# Side-chain changes in a minibinder against a DUF982 domain-containing protein

Target, from Hyphomicrobiales: MRTELDTKQFAEPVLVRLSSGIVSIGSVQEASDLLASVEWPGPRDELHANALETCLKVLDGHRSTGDARARLVDAALAAGIYSDAVR

Starting binder, 91 residues: MEEFKREIIEELRKVYEEYRKEFPEKDDPVAFFLEFQIRRFSEAETLEDYERVKRHFIDLMKIQKPSEEQLVYLRKFLALLDRFIERLRSQ

In silico complex, binder last:
Amino acid sequence: MRTELDTKQFAEPVLVRLSSGIVSIGSVQEASDLLASVEWPGPRDELHANALETCLKVLDGHRSTGDARARLVDAALAAGIYSDAVR
Amino acid sequence: MEEFKREIIEELRKVYEEYRKEFPEKDDPVAFFLEFQIRRFSEAETLEDYERVKRHFIDLMKIQKPSEEQLVYLRKFLALLDRFIERLRSQ
Repeated sequence: MRTELDTKQFAEPVLVRLSSGIVSIGSVQEASDLLASVEWPGPRDELHANALETCLKVLDGHRSTGDARARLVDAALAAGIYSDAVR
Repeated sequence: MEEFKREIIEELRKVYEEYRKEFPEKDDPVAFFLEFQIRRFSEAETLEDYERVKRHFIDLMKIQKPSEEQLVYLRKFLALLDRFIERLRSQ
């Protein structure tokens, strides 16, 4: 079982609206998995590519988790799936 | 190694083009993935960079749950990455 330290946790999760409902993305590993998956509903454009690349660089120890989170948020906003639901 | 890298990039692009002929759909996640990894390979400079490209290729390939038909292309791509890395390690 993978620990949270192995996945590079975000200080605050990113909520995204998928076909399965609102999903909480709490780590860089979860972000990279989503961005690479068939479940990503938006276009695979430059914002998407930049988010995935940044996530991979964080997992390699070359970027901060905050950078990856910001790029995921940028991509999610562009794809229309970003959620700031409080519930 | 510059000439060999150029040869490998040419072969990687050929795999991508052959994949796109069989799977021409817009927004195909495997097509995006192949193109994404070609860019990362092209920008790589150190053995560590190339090994990261390979590691990420393997990890992300599993997430995409490719069909057997798509796996033909992904295996060809991986074999090319391995050829380059093996040559680089032998120096």

The site combines a hydrophobic patch on the target's helices (A36, A49, L52, L56), acidic neighbours (D33, E46, E53, D60) and loop residues including V38, R44 and H62. The binder meets it with helices 2 and 3. Nothing here is measured: all structures and outcomes are computed. Each trial alters the parent, the best design up to that point.

## Helix 2 and its neighbour L60

Trial 1 changes P to L at position 29 and F to L at position 36. Binder P29 rests against target V38 and R44, and binder F36 covers target A49, L52, E53 and L56. In the prediction, the variant looks like a large step backward. It has no reliable placement on the target, and either change could be responsible.

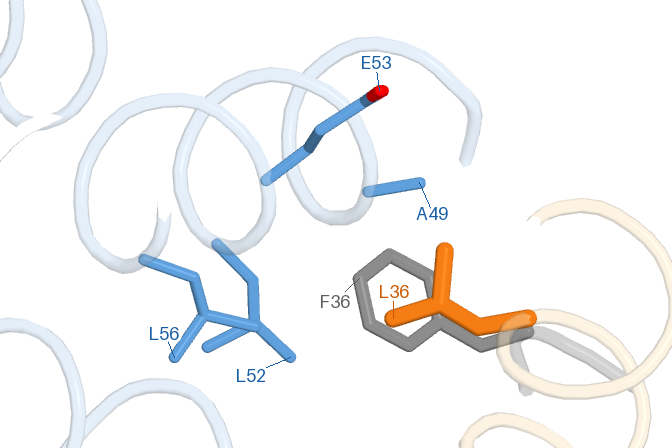
F to L at position 36, overlaid on the parent's pose near target A49, L52, E53 and L56, with the old side chain gray, the new one orange and target residues blue. Each close-up shows one of several predicted models, with close polar atoms joined by dashes; a bond that most other predictions lack is treated as absent in the text.

Trial 2 changes F to D at position 36, replacing the same ring. Predicted binding afterward is much weaker. No dependable complex emerges, probably because aspartate leaves the target's leucines uncovered and brings negative charge near its E53.

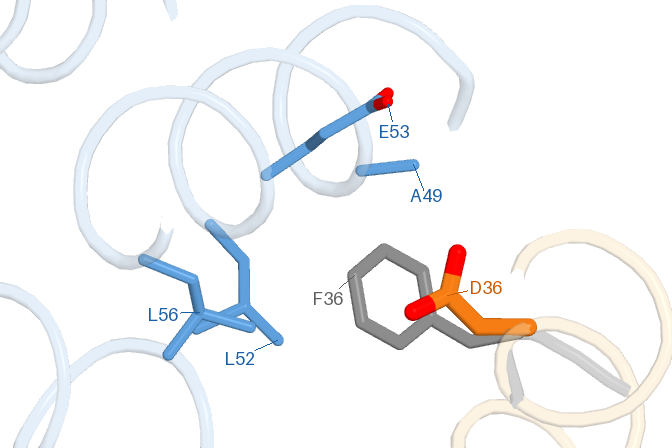
F to D at position 36, overlaid on the parent's pose near target A49, L52, E53 and L56.

Trial 3 changes P to D at position 29, beside target V38 and R44, and R to G at position 40, which only grazes target L56 and D60. Carrying both, the binder is predicted to bind far worse than the parent. Its position becomes uncertain. Aspartate may suit the valine poorly, or glycine may loosen helix 2.

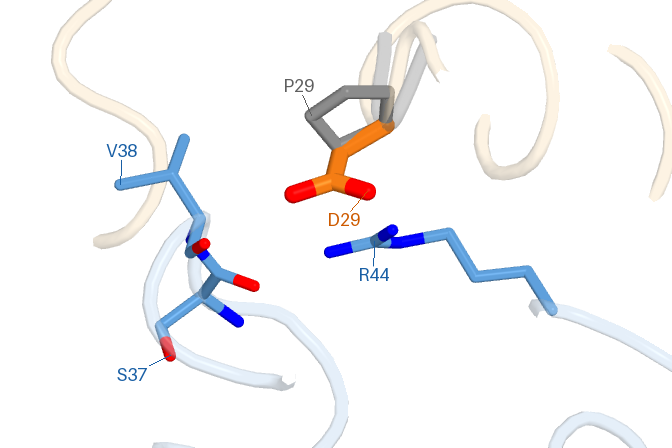
P to D at position 29, overlaid on the parent's pose near target S37, V38 and R44.

Trial 4 changes L to F at position 60, where the binder's helix 3 leans on target A36 and L56. The sequence containing this change is expected to bind much more loosely. It finds no clear fit, suggesting that the space suits leucine but not a larger, rigid ring.

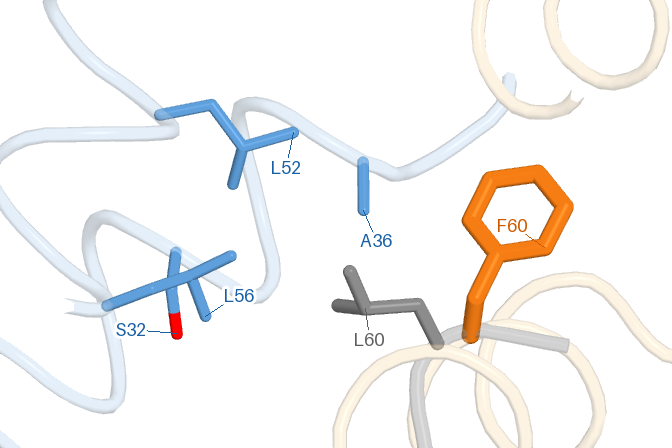
L to F at position 60, overlaid on the parent's pose near target S32, A36, L52 and L56.

Trial 5 changes F to I at position 36, over the hydrophobic patch, and R to L at position 40, at the edge of target L56 and D60. With these in place, the modelled binder greatly underperforms the parent. Docking is unresolved. Lost ring surface and lost positive charge are both plausible causes.

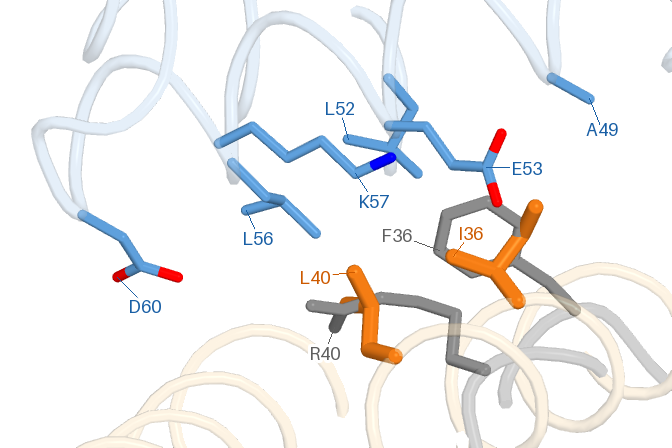
F to I at position 36 and R to L at position 40, with target A49, L52, E53, L56, K57 and D60.

## Polar contacts and the ring at position 32

Trial 6 changes R to Q at position 39, where the arginine forms a salt bridge with target E46. Under this change, predicted affinity drops sharply. No trustworthy arrangement remains. Glutamine is polar but neutral, so the charge likely matters on this acidic surface.

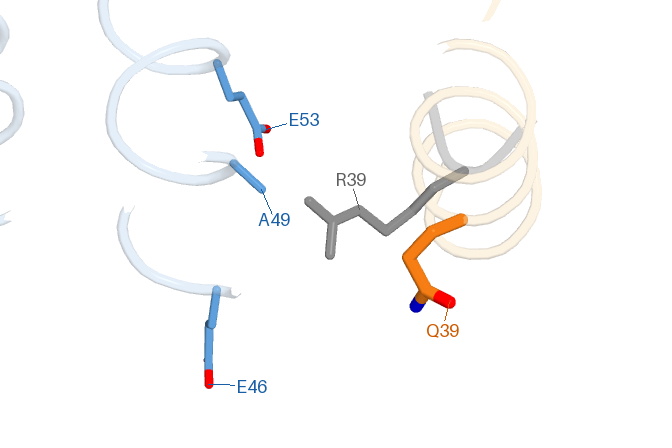
R to Q at position 39, with target E46, A49 and E53.

Trial 7 changes H to N at position 56. The histidine lies against the target's L56 and hydrogen-bonds to its D60. The modelled variant looks like a step backward. Asparagine keeps the leucine contact but loses the hydrogen bond, perhaps because it is too short.

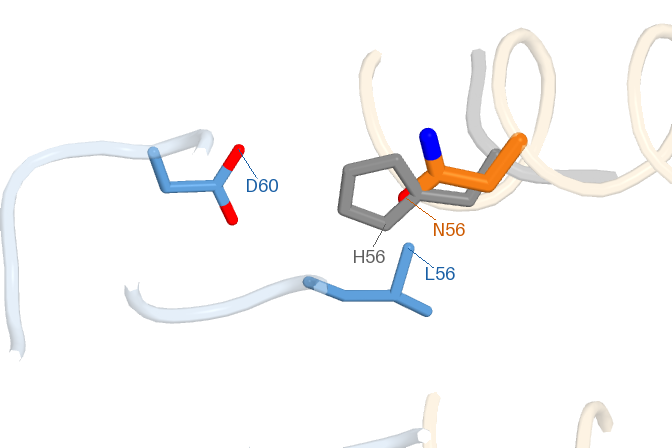
H to N at position 56, with target L56 and D60.

Trial 8 changes F to Y at position 32 and H to F at position 56. Binder F32 sits against target R44, H48 and A49, while the histidine contacts target L56 and D60. Computed binding is much weaker, and the binder's placement is unclear. The added hydroxyl may not fit, or the cost may come from phenylalanine's inability to hydrogen-bond to target D60.

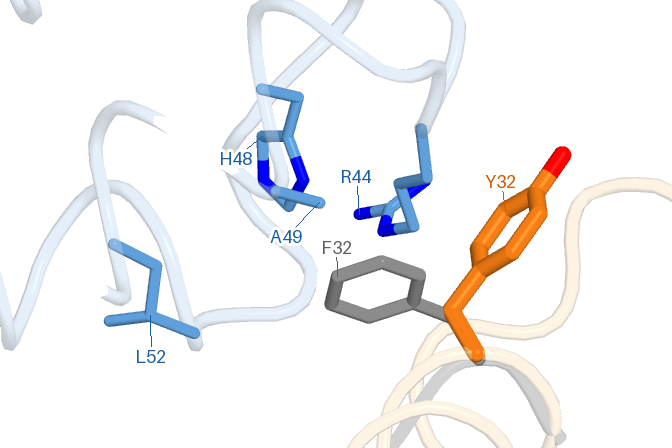
F to Y at position 32, overlaid on the parent's pose near target R44, H48, A49 and L52.

Trial 9 changes R to F at position 39, the partner of target E46. Carrying it, the binder is predicted to bind far worse than the parent. No definite complex forms in the model. As with glutamine, the missing positive charge is the likely reason.

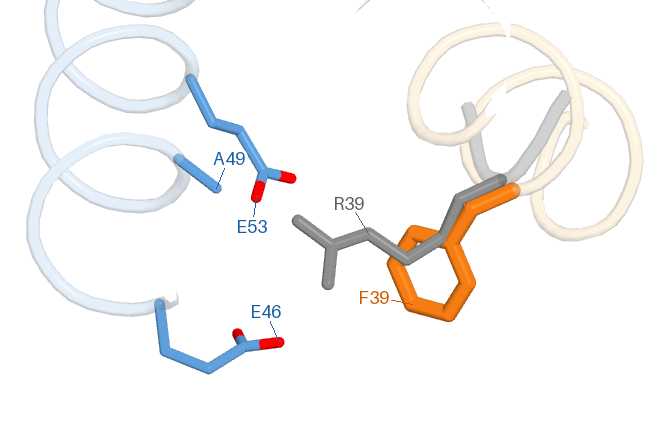
R to F at position 39, overlaid on the parent's pose near target E46, A49 and E53.

## The start of helix 2

Trial 10 changes P to A at position 29, next to target V38 and R44, and F to R at position 32, next to target R44, H48 and A49. This sequence is expected to bind much more loosely. It has no settled orientation. An arginine facing target R44 could be repelled, though this trial cannot separate the two changes.

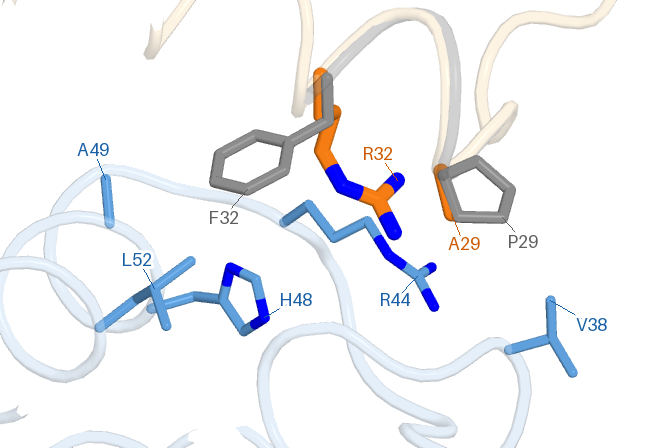
F to R at position 32 and P to A at position 29, overlaid on the parent's pose near target V38, R44, H48, A49 and L52.

Trial 11 changes P to Y at position 29, against target V38 and R44. With tyrosine in place, the modelled binder falls far short of the parent. Its fit is unreliable, probably because the bulky ring crowds the target's loop.

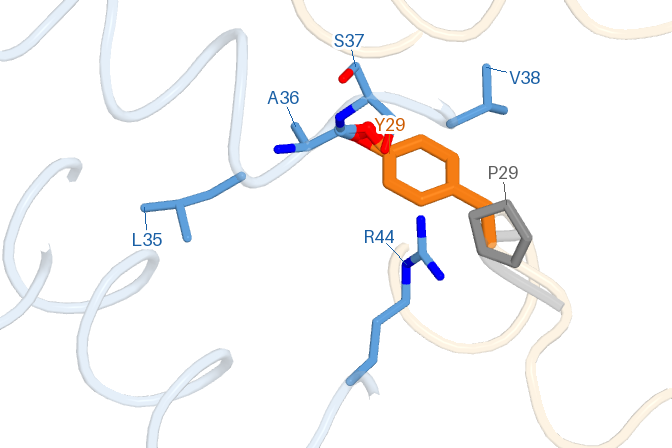
P to Y at position 29, with target L35, A36, S37, V38 and R44.

Trial 12 changes F to L at position 32, where the ring meets target R44, H48 and A49. Predicted affinity goes down steeply, leaving no well-defined complex. Hydrophobicity alone seems insufficient here: a flat ring may lie better against arginine and histidine.

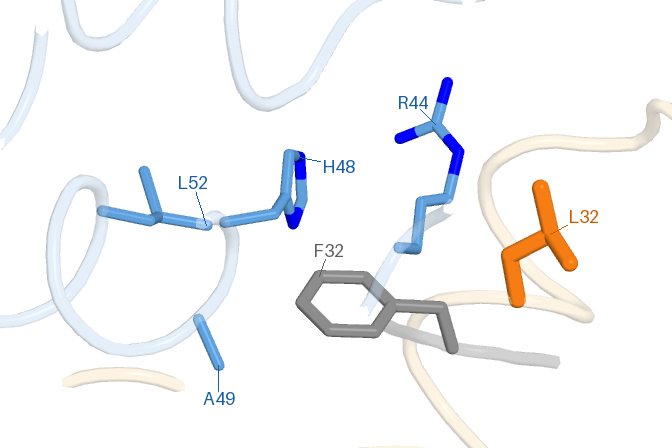
F to L at position 32, with target R44, H48, A49 and L52.

Trial 13 changes only P to A at position 29, beside target V38 and R44. In the prediction, this looks like a large improvement, and the variant becomes the parent. Alanine keeps both contacts, while binder D27 gains a salt bridge and backbone-mediated hydrogen bonds with target R44. A small residue without proline's constraint may let the preceding loop settle against that arginine. The result also points to the arginine at position 32 as the problem in trial 10.

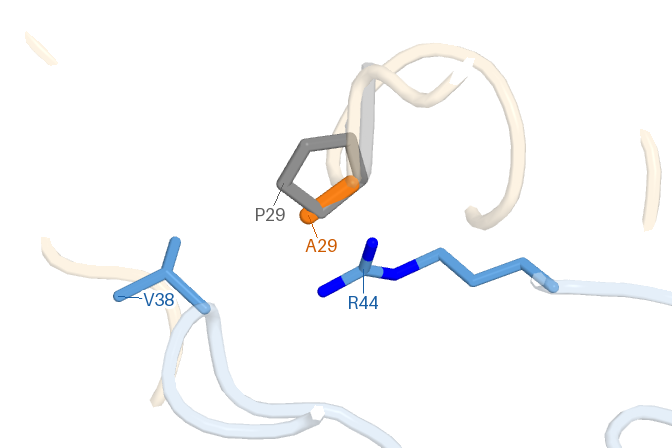
P to A at position 29, with target V38 and R44.

Trial 14 changes A to L at position 29, touching target V38 and R44, and R to K at position 55, which bridges to target D60 in the starting design. Predicted binding is much weaker, with no convincing placement. Crowding by leucine would agree with the tyrosine result, but lysine's shorter reach may contribute.

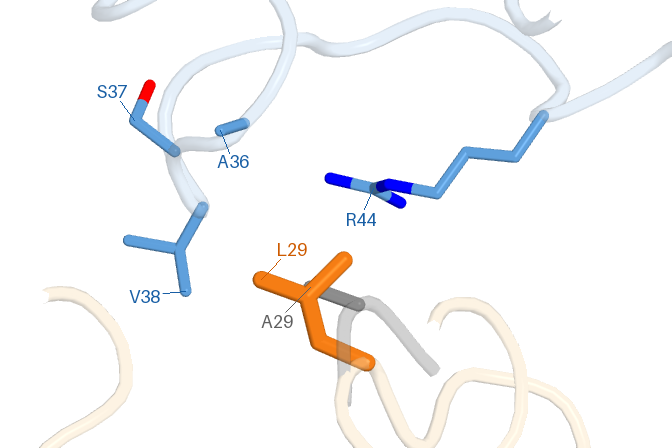
A to L at position 29, with target A36, S37, V38 and R44.

## Along helix 3

Trial 15 changes D to Y at position 59, which has no persistent contact with the target. Carrying it, the binder is predicted to bind about as well as the parent, which is retained. Tyrosine hydrogen-bonds to target S32 and D33 and touches target L56. However, binder A29 loses target V38, and binder L60 loses target A36 and L56, so gains and losses appear to cancel.

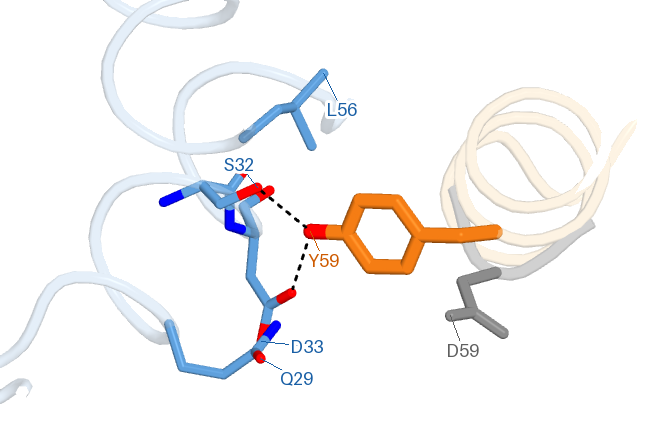
D to Y at position 59, with target Q29, S32, D33 and L56.

Trial 16 changes R to N at position 52 and H to I at position 56. The arginine lies against target D60 and H62, hydrogen-bonding to the latter; the histidine contacts target L56 and D60. The resulting sequence is expected to bind far more loosely. Its docking is uncertain, plausibly because two polar anchors are altered together.

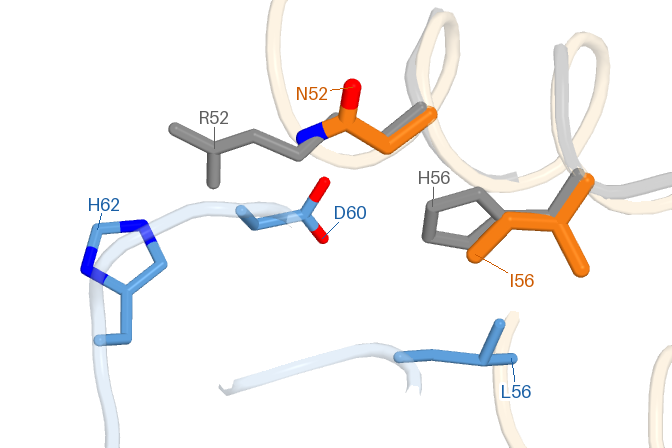
H to I at position 56 and R to N at position 52, overlaid on the parent's pose near target L56, D60 and H62.

Trial 17 changes I to V at position 63, which touches target D33 and S37, and S to A at position 90, in helix 4 with no lasting target contact. With both in place, the modelled binder outperforms the parent and replaces it. Valine keeps both contacts and adds target A36, while alanine makes none. A closer fit or a steadier helix 4 could explain the gain; neither change is tested alone.

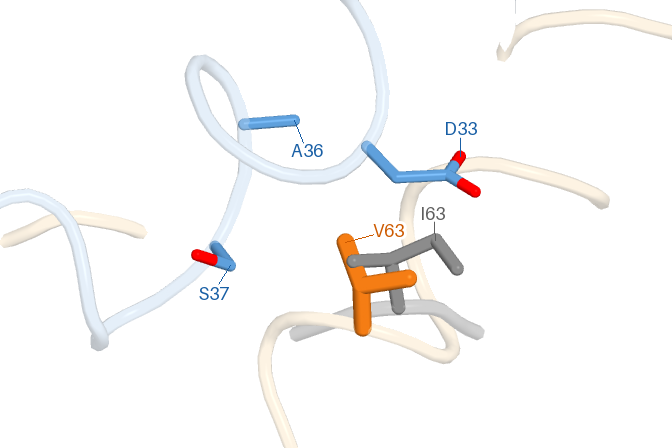
I to V at position 63, with target D33, A36 and S37.

## What this target wants

The best design overall comes from trial 17: MEEFKREIIEELRKVYEEYRKEFPEKDDAVAFFLEFQIRRFSEAETLEDYERVKRHFIDLMKVQKPSEEQLVYLRKFLALLDRFIERLRAQ

It carries P to A at position 29, I to V at position 63 and S to A at position 90. Its modelled interface is well defined, and its predicted binding is far better than that of the starting design.

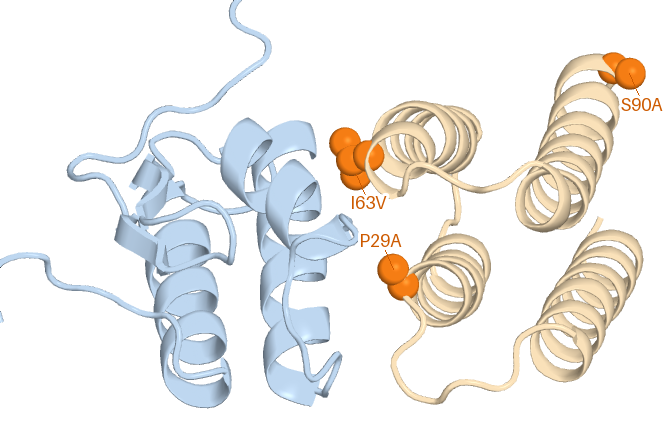
The whole final complex, with the target pale blue, the binder pale orange and side chains that differ from the start as orange spheres.

The predictions favor a nonpolar centre: binder phenylalanines at 32 and 36 along the target stretch from R44 to L56, leucine at 60 against target A36 and L56, and, less certainly, valine at 63. At binder position 29 they favor small alanine, with D27 nearby engaging target R44.

Around the centre, they favor positive or hydrogen-bonding side chains. In the final model, binder R40 bridges to target E53 and D60, binder R52 engages target D60 and H62, and binder H56 hydrogen-bonds to target D60. Arginine is also preferred at 39, although its bridge to target E46 is not among the final contacts.

The predictions argue against bulky rings at binder positions 29 and 60, leucine at 32, an acid at 36, neutral residues at 39, asparagine at 56, and new contacts that come at the expense of existing packing.